Researcher: What surface does this binder cover?

Modeller: Two helical stretches, with neighbouring loop and strand residues, on the Phage-Barnase-EndoU-ColicinE5/D-RelE like nuclease 3 domain-containing protein from Eubacteriales. The 88-residue minibinder meets them with its second and third helices. All structures and binding changes here are computed, not measured.

Researcher: The target sequence is: MKKVGEFTEKIINQLQLNIPIGTPILVGNSNENHIKARHLYEYEQYYDRLPDIIAHPDYIGLSPKDNSVQFVKNFIVNSEYIRVAVKVTHNGKSFVKTMHLLSTCNAERYIQKGTLKKLDNK

The starting binder is: NNGALKTEEQLRELLAKAREVMAELKAAGELTAEAFDDLEDAKFSLKKQLARGPEDREMAVKVRYDLGVVAKYFEKVLGAEEAEALQQ

Predicted complex (target, then binder):
């Protein structure tokens, strides 16, 4: 298991999460292998940026499908939205579930609907 | 195994079919938010592979994944033979 970030007070408050400030975000070998096998493009281009996506997302949200916490960063140079899904467990830890390229159309729709929220820096 | 790479012609045909499936679901009143999102992802990855080239193996994995997600919509609109062909 490797720590790639943690839940900050800002993110917890904005998403109204019921977890402690500083809850670690981990990635295991099985999660990395899943990303590599199913999301090879994203893995090769962005996996080294995983800590940066967690620390400095442009957007955050809760998935209505599985309640994962979503970290989204817009890599403007490539015009690509990358979404990292984090599963929170009741044992005080959280895990990167997956990482994938989100279509521009869907990203913009989620932002407009408010299911992806701009991270408030203030 | 990622399977065989698709030709440019196959990629263009799949993009056209994904557009057709989306239009038919919309006309039938069956284009749910989930179906729209899944089909938009597939169209996006197909377009991206066409732009990067059919030989781009990393993008081909993305395309194969997204086509797998939309196979159920292809089956509903175009039939089981067309849905199975997505995995070819």
């Amino acid at each position: 298991m490797k720590k790639v970030g943690e839940f900050t007070e800002k993110i917890i408050n904005q998403l109204q999460l019921n977890i402690p400030i500083g809850t670690p975000i981990l990635v295991g070998n099985s999660n990395e292998n899943h990303i590599k096998a199913r999301h090879l493009y994203e893995y090769e281009q962005y996996y080294d940026r995983l800590p940066d996506i967690i620390a400095h997302p442009d957007y955050i949200g809760l998935s209505p499908k599985d309640n994962s916490v979503q970290f989204v960063k817009n890599f403007i140079v490539n015009s690509e939205y990358i979404r990292v899904a984090v599963k929170v467990t009741h044992n005080g830890k959280s895990f990167v579930k997956t990482m994938h390229l989100l279509s521009t159309c869907n990203a913009e729709r989620y932002i407009q609907k408010g299911t992806l929220k701009k991270l408030d820096n203030k | 195994n990622n399977g065989a790479l698709k030709t440019e012609e196959q990629l263009r045909e799949l993009l056209a079919k994904a557009r057709e499936v989306m239009a038919e679901l919309k006309a039938a009143g069956e284009l749910t938010a989930e179906a729209f999102d899944d089909l938009e992802d597939a169209k996006f990855s197909l377009k991206k592979q066409l732009a990067r080239g059919p030989e781009d193996r990393e993008m081909a994995v993305k395309v194969r994944y997204d086509l797998g997600v939309v196979a159920k919509y292809f089956e509903k609109v175009l039939g089981a033979e067309e849905a199975e062909a997505l995995q070819q």

Binder Glu40, on helix 2, rests against target Cys105. Would skipping Glu40His mean missing a better binder?

Modeller: No, predicted binding falls sharply. No reliable pose emerges, so the contacts can't say why.

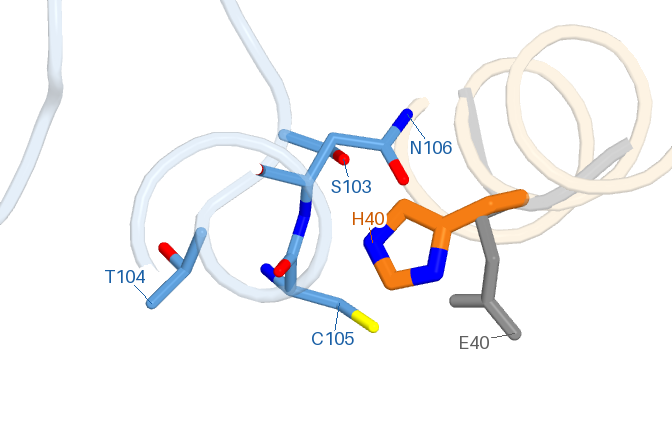
Glu40His overlaid on the earlier pose, with the old side chain gray, the new one orange, and target Ser103, Thr104, Cys105 and Asn106 blue. Dashes in these pictures mark polar contacts in a single prediction; the text goes by what most predictions agree on, which may be fewer bonds.

Researcher: Is Glu40Asp, at that same Cys105 contact, a help, a hindrance or neither?

Modeller: A large predicted hindrance, again without a dependable pose. Aspartate keeps the charge but is shorter, so reach may matter.

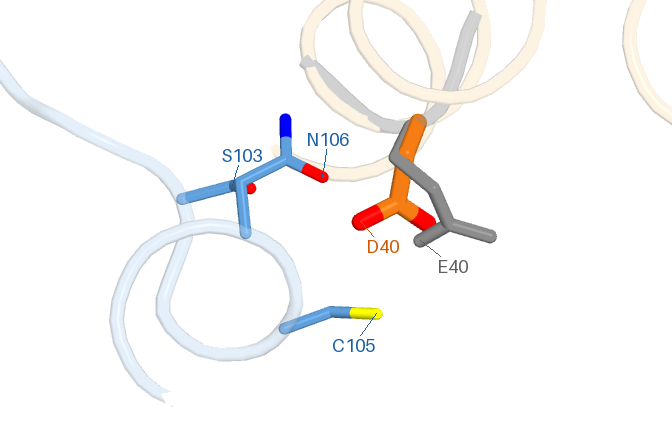
Glu40Asp overlaid on the earlier pose, near target Ser103, Cys105 and Asn106.

Researcher: Binder Lys62, on helix 3, lies against target Leu101. Does Lys62Arg improve on the best design so far?

Modeller: No, it's a predicted setback. Its placement is uncertain; perhaps arginine's broader tip is hard to accommodate.

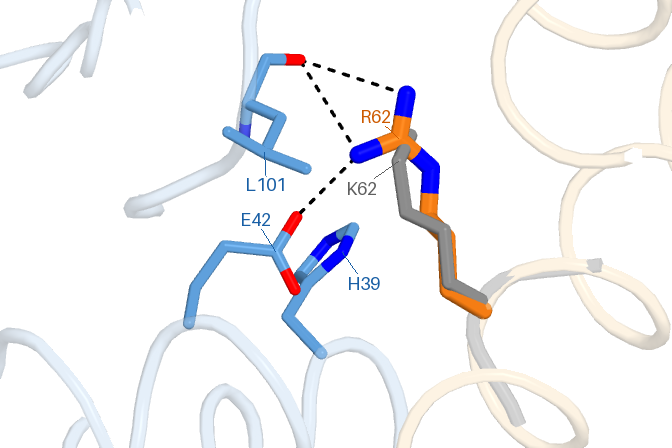
Lys62Arg with target His39, Glu42 and Leu101.

Researcher: Binder Phe36, on helix 2, touches target Cys105 and Arg109. What happens with Phe36Gln?

Modeller: Predicted binding stays about level, so Phe36 remains. Glutamine touches only Arg109, suggesting the ring's contact with Cys105 adds little.

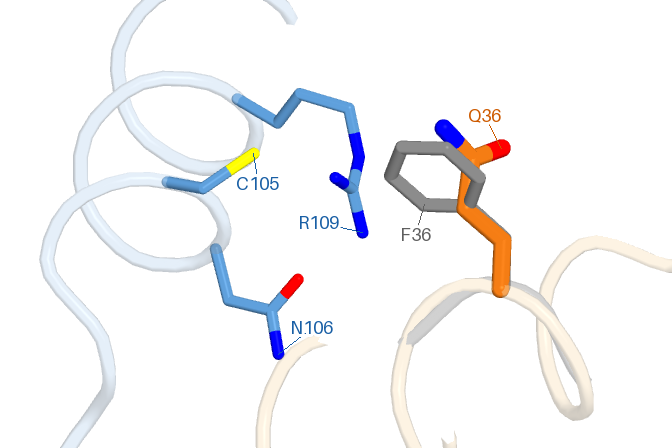
Phe36Gln with target Cys105, Asn106 and Arg109.

Researcher: Does Lys62Glu, replacing the lysine against target Leu101, enhance binding?

Modeller: No, modelled binding is greatly diminished, with no trustworthy pose. Repulsion from nearby target Glu42 is one possible cause.

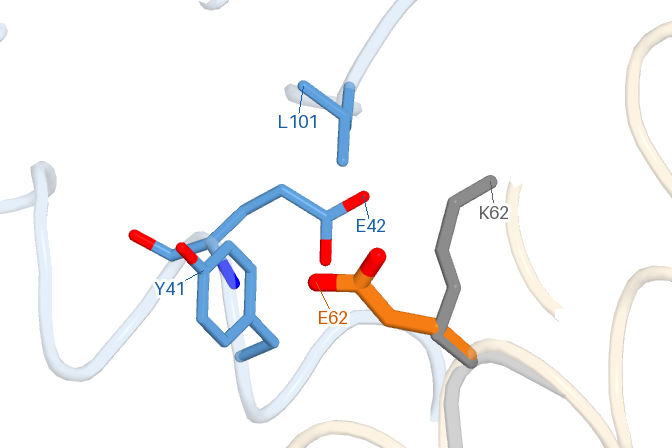
Lys62Glu overlaid on the earlier pose, near target Tyr41, Glu42 and Leu101.

Researcher: Binder Ala33, on helix 2, has no consistent target contact. Would skipping Ala33Glu mean missing a better binder?

Modeller: Yes, it's predicted to bind better, and it carries forward. Glutamate forms salt bridges with target Arg109 and Lys113, apparently reaching a positive patch that alanine can't use.

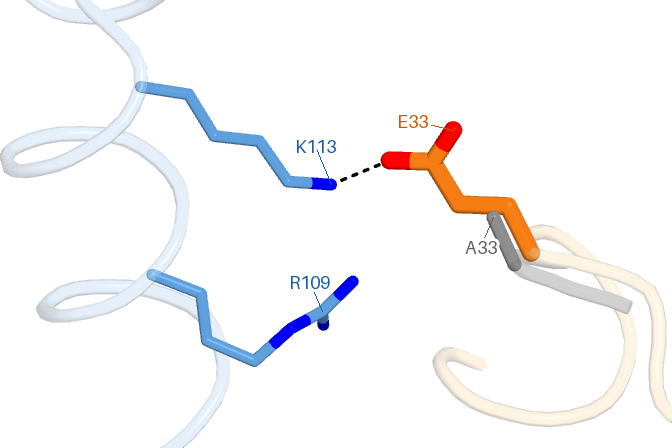
Ala33Glu with target Arg109 and Lys113.

Researcher: What's your verdict on Glu33Gly, which replaces that bridging glutamate?

Modeller: A hindrance in the predictions. Glycine makes no lasting target contact. Losing the bridges probably accounts for it, and glycine may also loosen the helix.

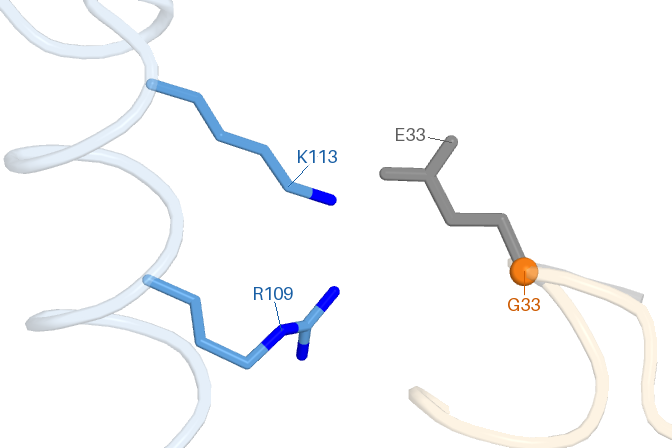
Glu33Gly with target Arg109 and Lys113.

Researcher: Binder Glu34, on helix 2, only grazes target Lys65. Is Glu34Lys an improvement?

Modeller: No, expected binding is far worse, and the pose is unresolved. The swap may bring two positive charges together; charge can matter even where contact is slight.

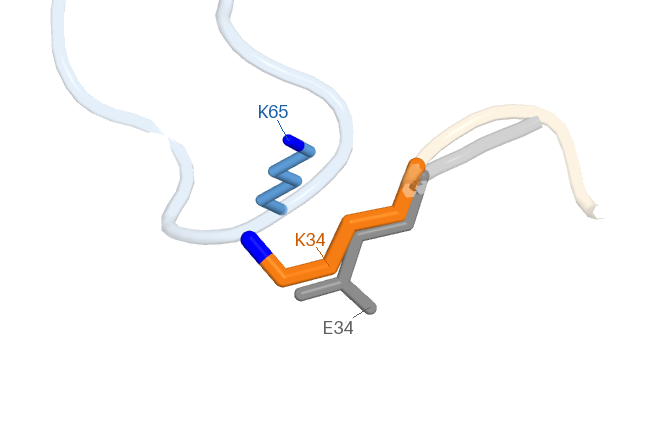
Glu34Lys overlaid on the earlier pose, near target Lys65.

Researcher: Binder Asp41, on helix 2, hydrogen-bonds to target Ser103 and Asn106. What does Asp41Glu do?

Modeller: Predicted binding goes up, so this step joins Ala33Glu in the best design so far. Glutamate keeps both partners, settles against Ser103 and bonds to its backbone too, probably thanks to the extra length. Elsewhere, binder Val61 gains contact with target Arg38, while binder Lys62 loses a salt bridge to target Glu42.

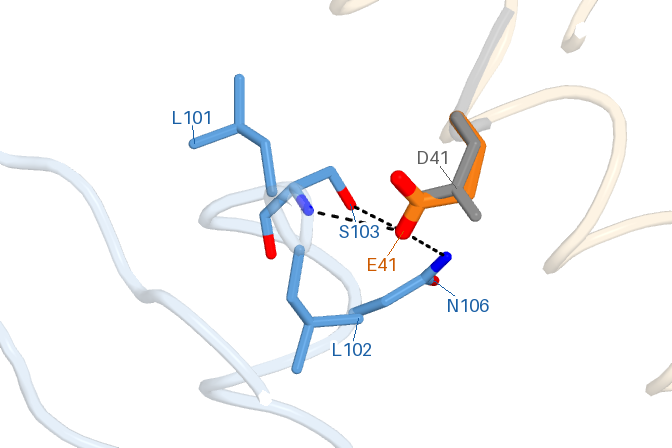
Asp41Glu with target Leu101, Leu102, Ser103 and Asn106.

Researcher: Is binding enhanced by Glu40Arg, replacing the glutamate against target Cys105?

Modeller: No, it's predicted to be much diminished, with no convincing pose. Since histidine and aspartate also fare badly, the site may need both glutamate's length and its charge.

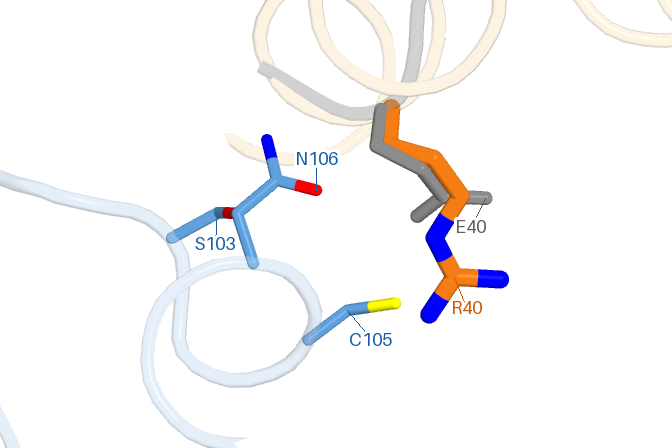
Glu40Arg overlaid on the earlier pose, near target Ser103, Cys105 and Asn106.

Researcher: Binder Lys62 still touches target Leu101. Would leaving out Lys62Leu cost me a better binder?

Modeller: No, computed binding declines steeply. Leucine contacts target Tyr41 instead. A branched, nonpolar group may sit poorly among the polar groups nearby.

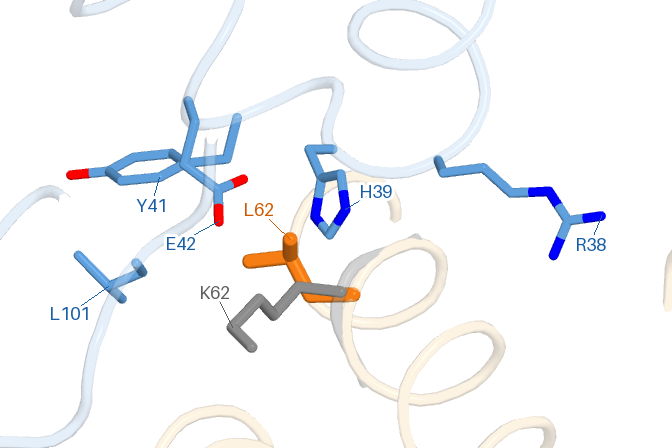
Lys62Leu with target Arg38, His39, Tyr41, Glu42 and Leu101.

Researcher: Binder Val61, on helix 3, nestles against target Arg38 and Leu40. Does Val61Arg help, hinder or neither?

Modeller: It hinders predicted binding. Arginine keeps Leu40, loses Arg38 and forms a salt bridge with target Glu44. Binder Lys48 and Arg52 gain polar contacts, but Lys48 leaves target Leu101, and binder Glu58 leaves target Leu40 and Tyr41. The lost packing seems to outweigh the new bonds.

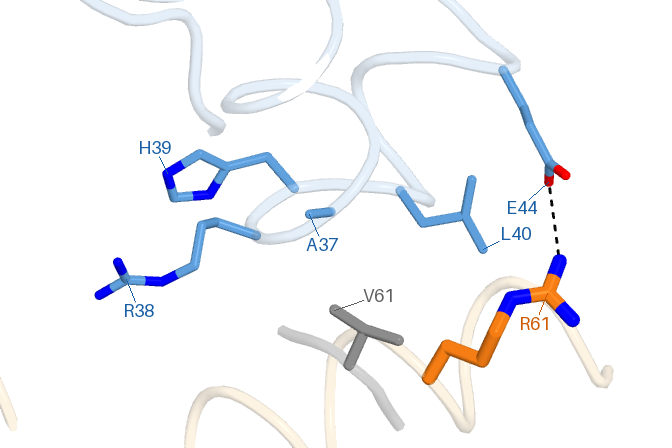
Val61Arg with target Ala37, Arg38, His39, Leu40 and Glu44.

Researcher: Binder Phe44, on helix 2, covers target Leu101 and Ser103. Is Phe44His an improvement?

Modeller: No, the prediction is worse. Histidine touches the same residues, so contacts alone don't explain it. A smaller, more polar ring may suit Leu101 less well.

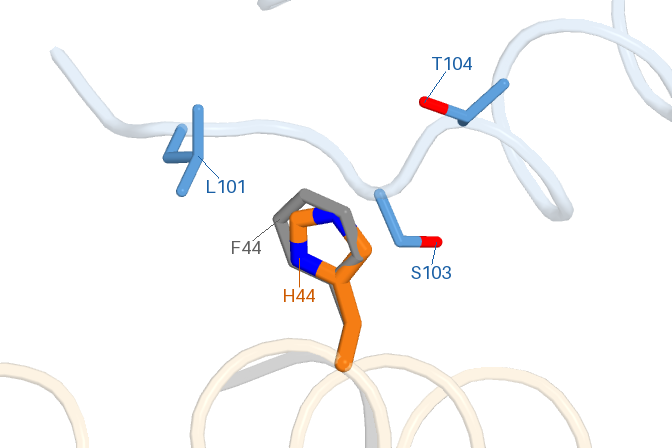
Phe44His with target Leu101, Ser103 and Thr104.

Researcher: Binder Glu58, on helix 3, meets target Leu40, Tyr41 and the similarly charged Glu44. What happens with Glu58Phe?

Modeller: Binding is expected to stay about the same, so Glu58 remains. Phenylalanine keeps those partners without the repulsion, and binder Lys62 regains its bridge to target Glu42. Why that brings no gain is unclear.

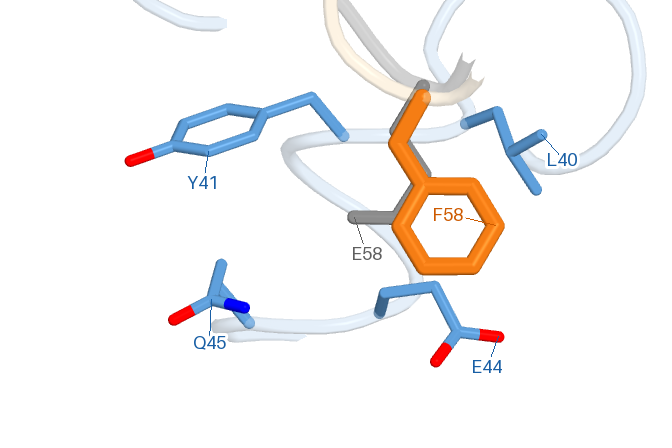
Glu58Phe with target Leu40, Tyr41, Glu44 and Gln45.

Researcher: Binder Lys48, on helix 2, lies along target Leu101 and forms a salt bridge with target Glu80. Does Lys48Gln enhance binding?

Modeller: No, modelled binding is diminished. Glutamine merely brushes Glu80, so the cost probably comes from losing the charge pair and the Leu101 contact.

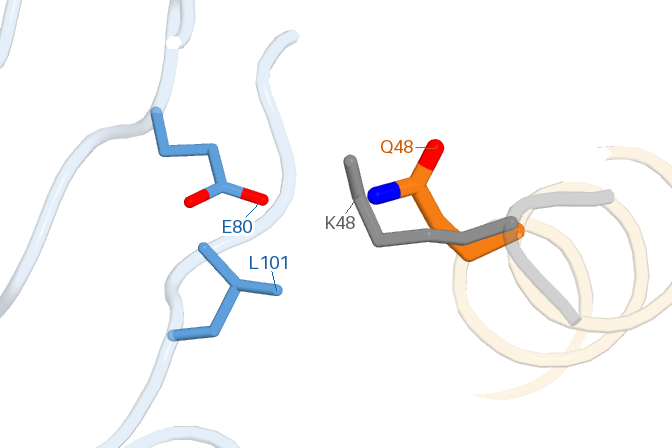
Lys48Gln with target Glu80 and Leu101.

Researcher: Binder Asp37, on helix 2, forms a salt bridge with target Arg109. It also touches target Tyr110 and Asn106, with a hydrogen bond to the former and a backbone hydrogen bond with the latter. Would omitting Asp37Tyr mean missing a better binder?

Modeller: No, predicted binding drops heavily. Tyrosine still touches those residues and keeps the backbone bond, but loses the bridge and the Tyr110 bond. Binder Glu33 also loses its bridge to Arg109, and binder Val61 its contact with target Arg38. The neutral ring seems to disrupt a polar network.

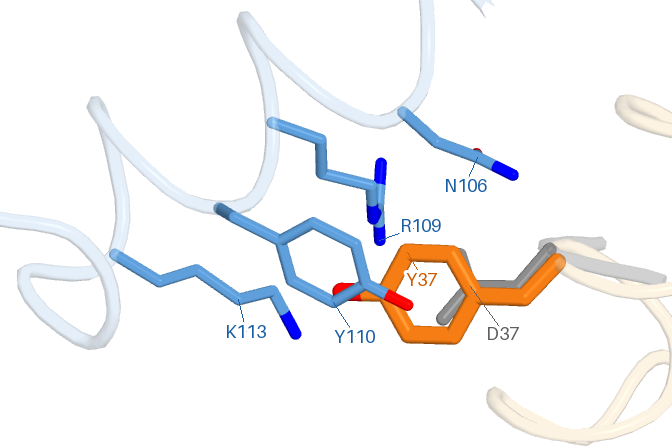
Asp37Tyr with target Asn106, Arg109, Tyr110 and Lys113.

Researcher: And Lys62Ser, replacing the lysine against target Leu101: help, hindrance or neither?

Modeller: A predicted help, and it carries forward. Serine hydrogen-bonds to target Glu42 and the backbone of target Leu40 and Tyr41, while binder Glu58 gains a backbone-to-backbone bond with Tyr41. A small hydroxyl side chain may allow a close polar fit that lysine, arginine, glutamate and leucine can't offer.

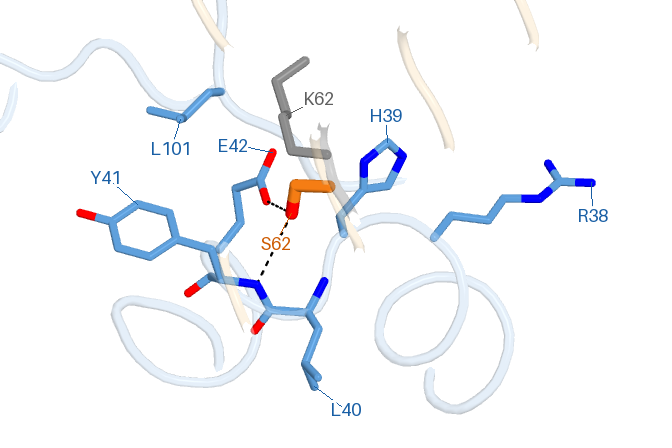
Lys62Ser with target Arg38, His39, Leu40, Tyr41, Glu42 and Leu101.

Researcher: Asp37Leu replaces the aspartate bonded to target Asn106, Arg109 and Tyr110. Does that step improve on the best design so far?

Modeller: No, it's a large predicted setback, without a reliable pose. Like tyrosine, leucine lacks the carboxylate this site appears to need.

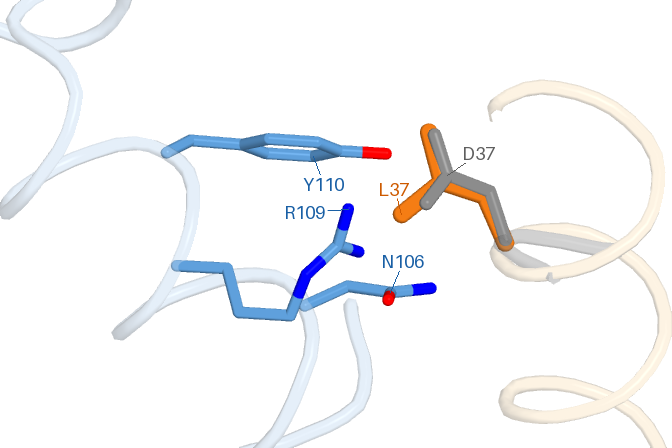
Asp37Leu overlaid on the earlier pose, near target Asn106, Arg109 and Tyr110.

Researcher: Which design ranks highest overall?

Modeller: Ala33Glu+Asp41Glu+Lys62Ser, predicted to bind far better than the start, with a confidently modelled interface. Its sequence is: NNGALKTEEQLRELLAKAREVMAELKAAGELTEEAFDDLEEAKFSLKKQLARGPEDREMAVSVRYDLGVVAKYFEKVLGAEEAEALQQ

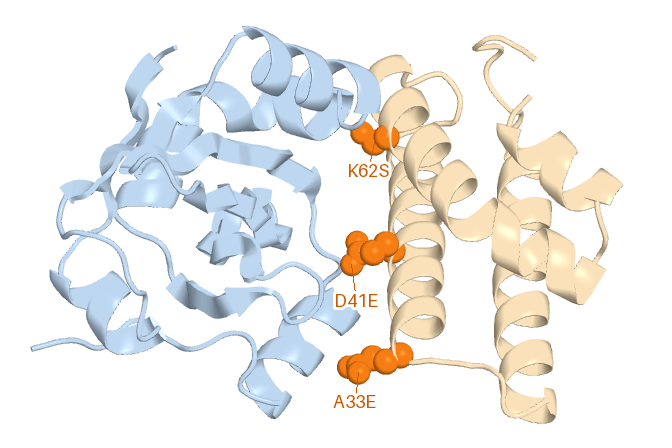
The final complex, with the target pale blue, the binder pale orange, and the side chains from Ala33Glu+Asp41Glu+Lys62Ser as orange spheres.

Researcher: So what does this target want from a binder?

Modeller: On helix 2, the predictions favor well-placed acids: Glu33 facing target Arg109 and Lys113, Asp37 engaging target Arg109 and Tyr110, Glu40 against target Cys105, and Glu41 reaching target Ser103 and Asn106. Further along, they favor a hydrophobic ring at binder position 44 and a positive Lys48 opposite target Glu80.

On helix 3, they favor compact, nonpolar Val61 against target Arg38 and Leu40, and small, polar Ser62 bonding to the target's backbone. Binder positions 36 and 58 each tolerate the one alternative tried.

They argue against uncharged replacements for binder Asp37, shortening the acids at 40 and 41, a positive charge at 34 or 40, and bulky side chains at 61 or 62.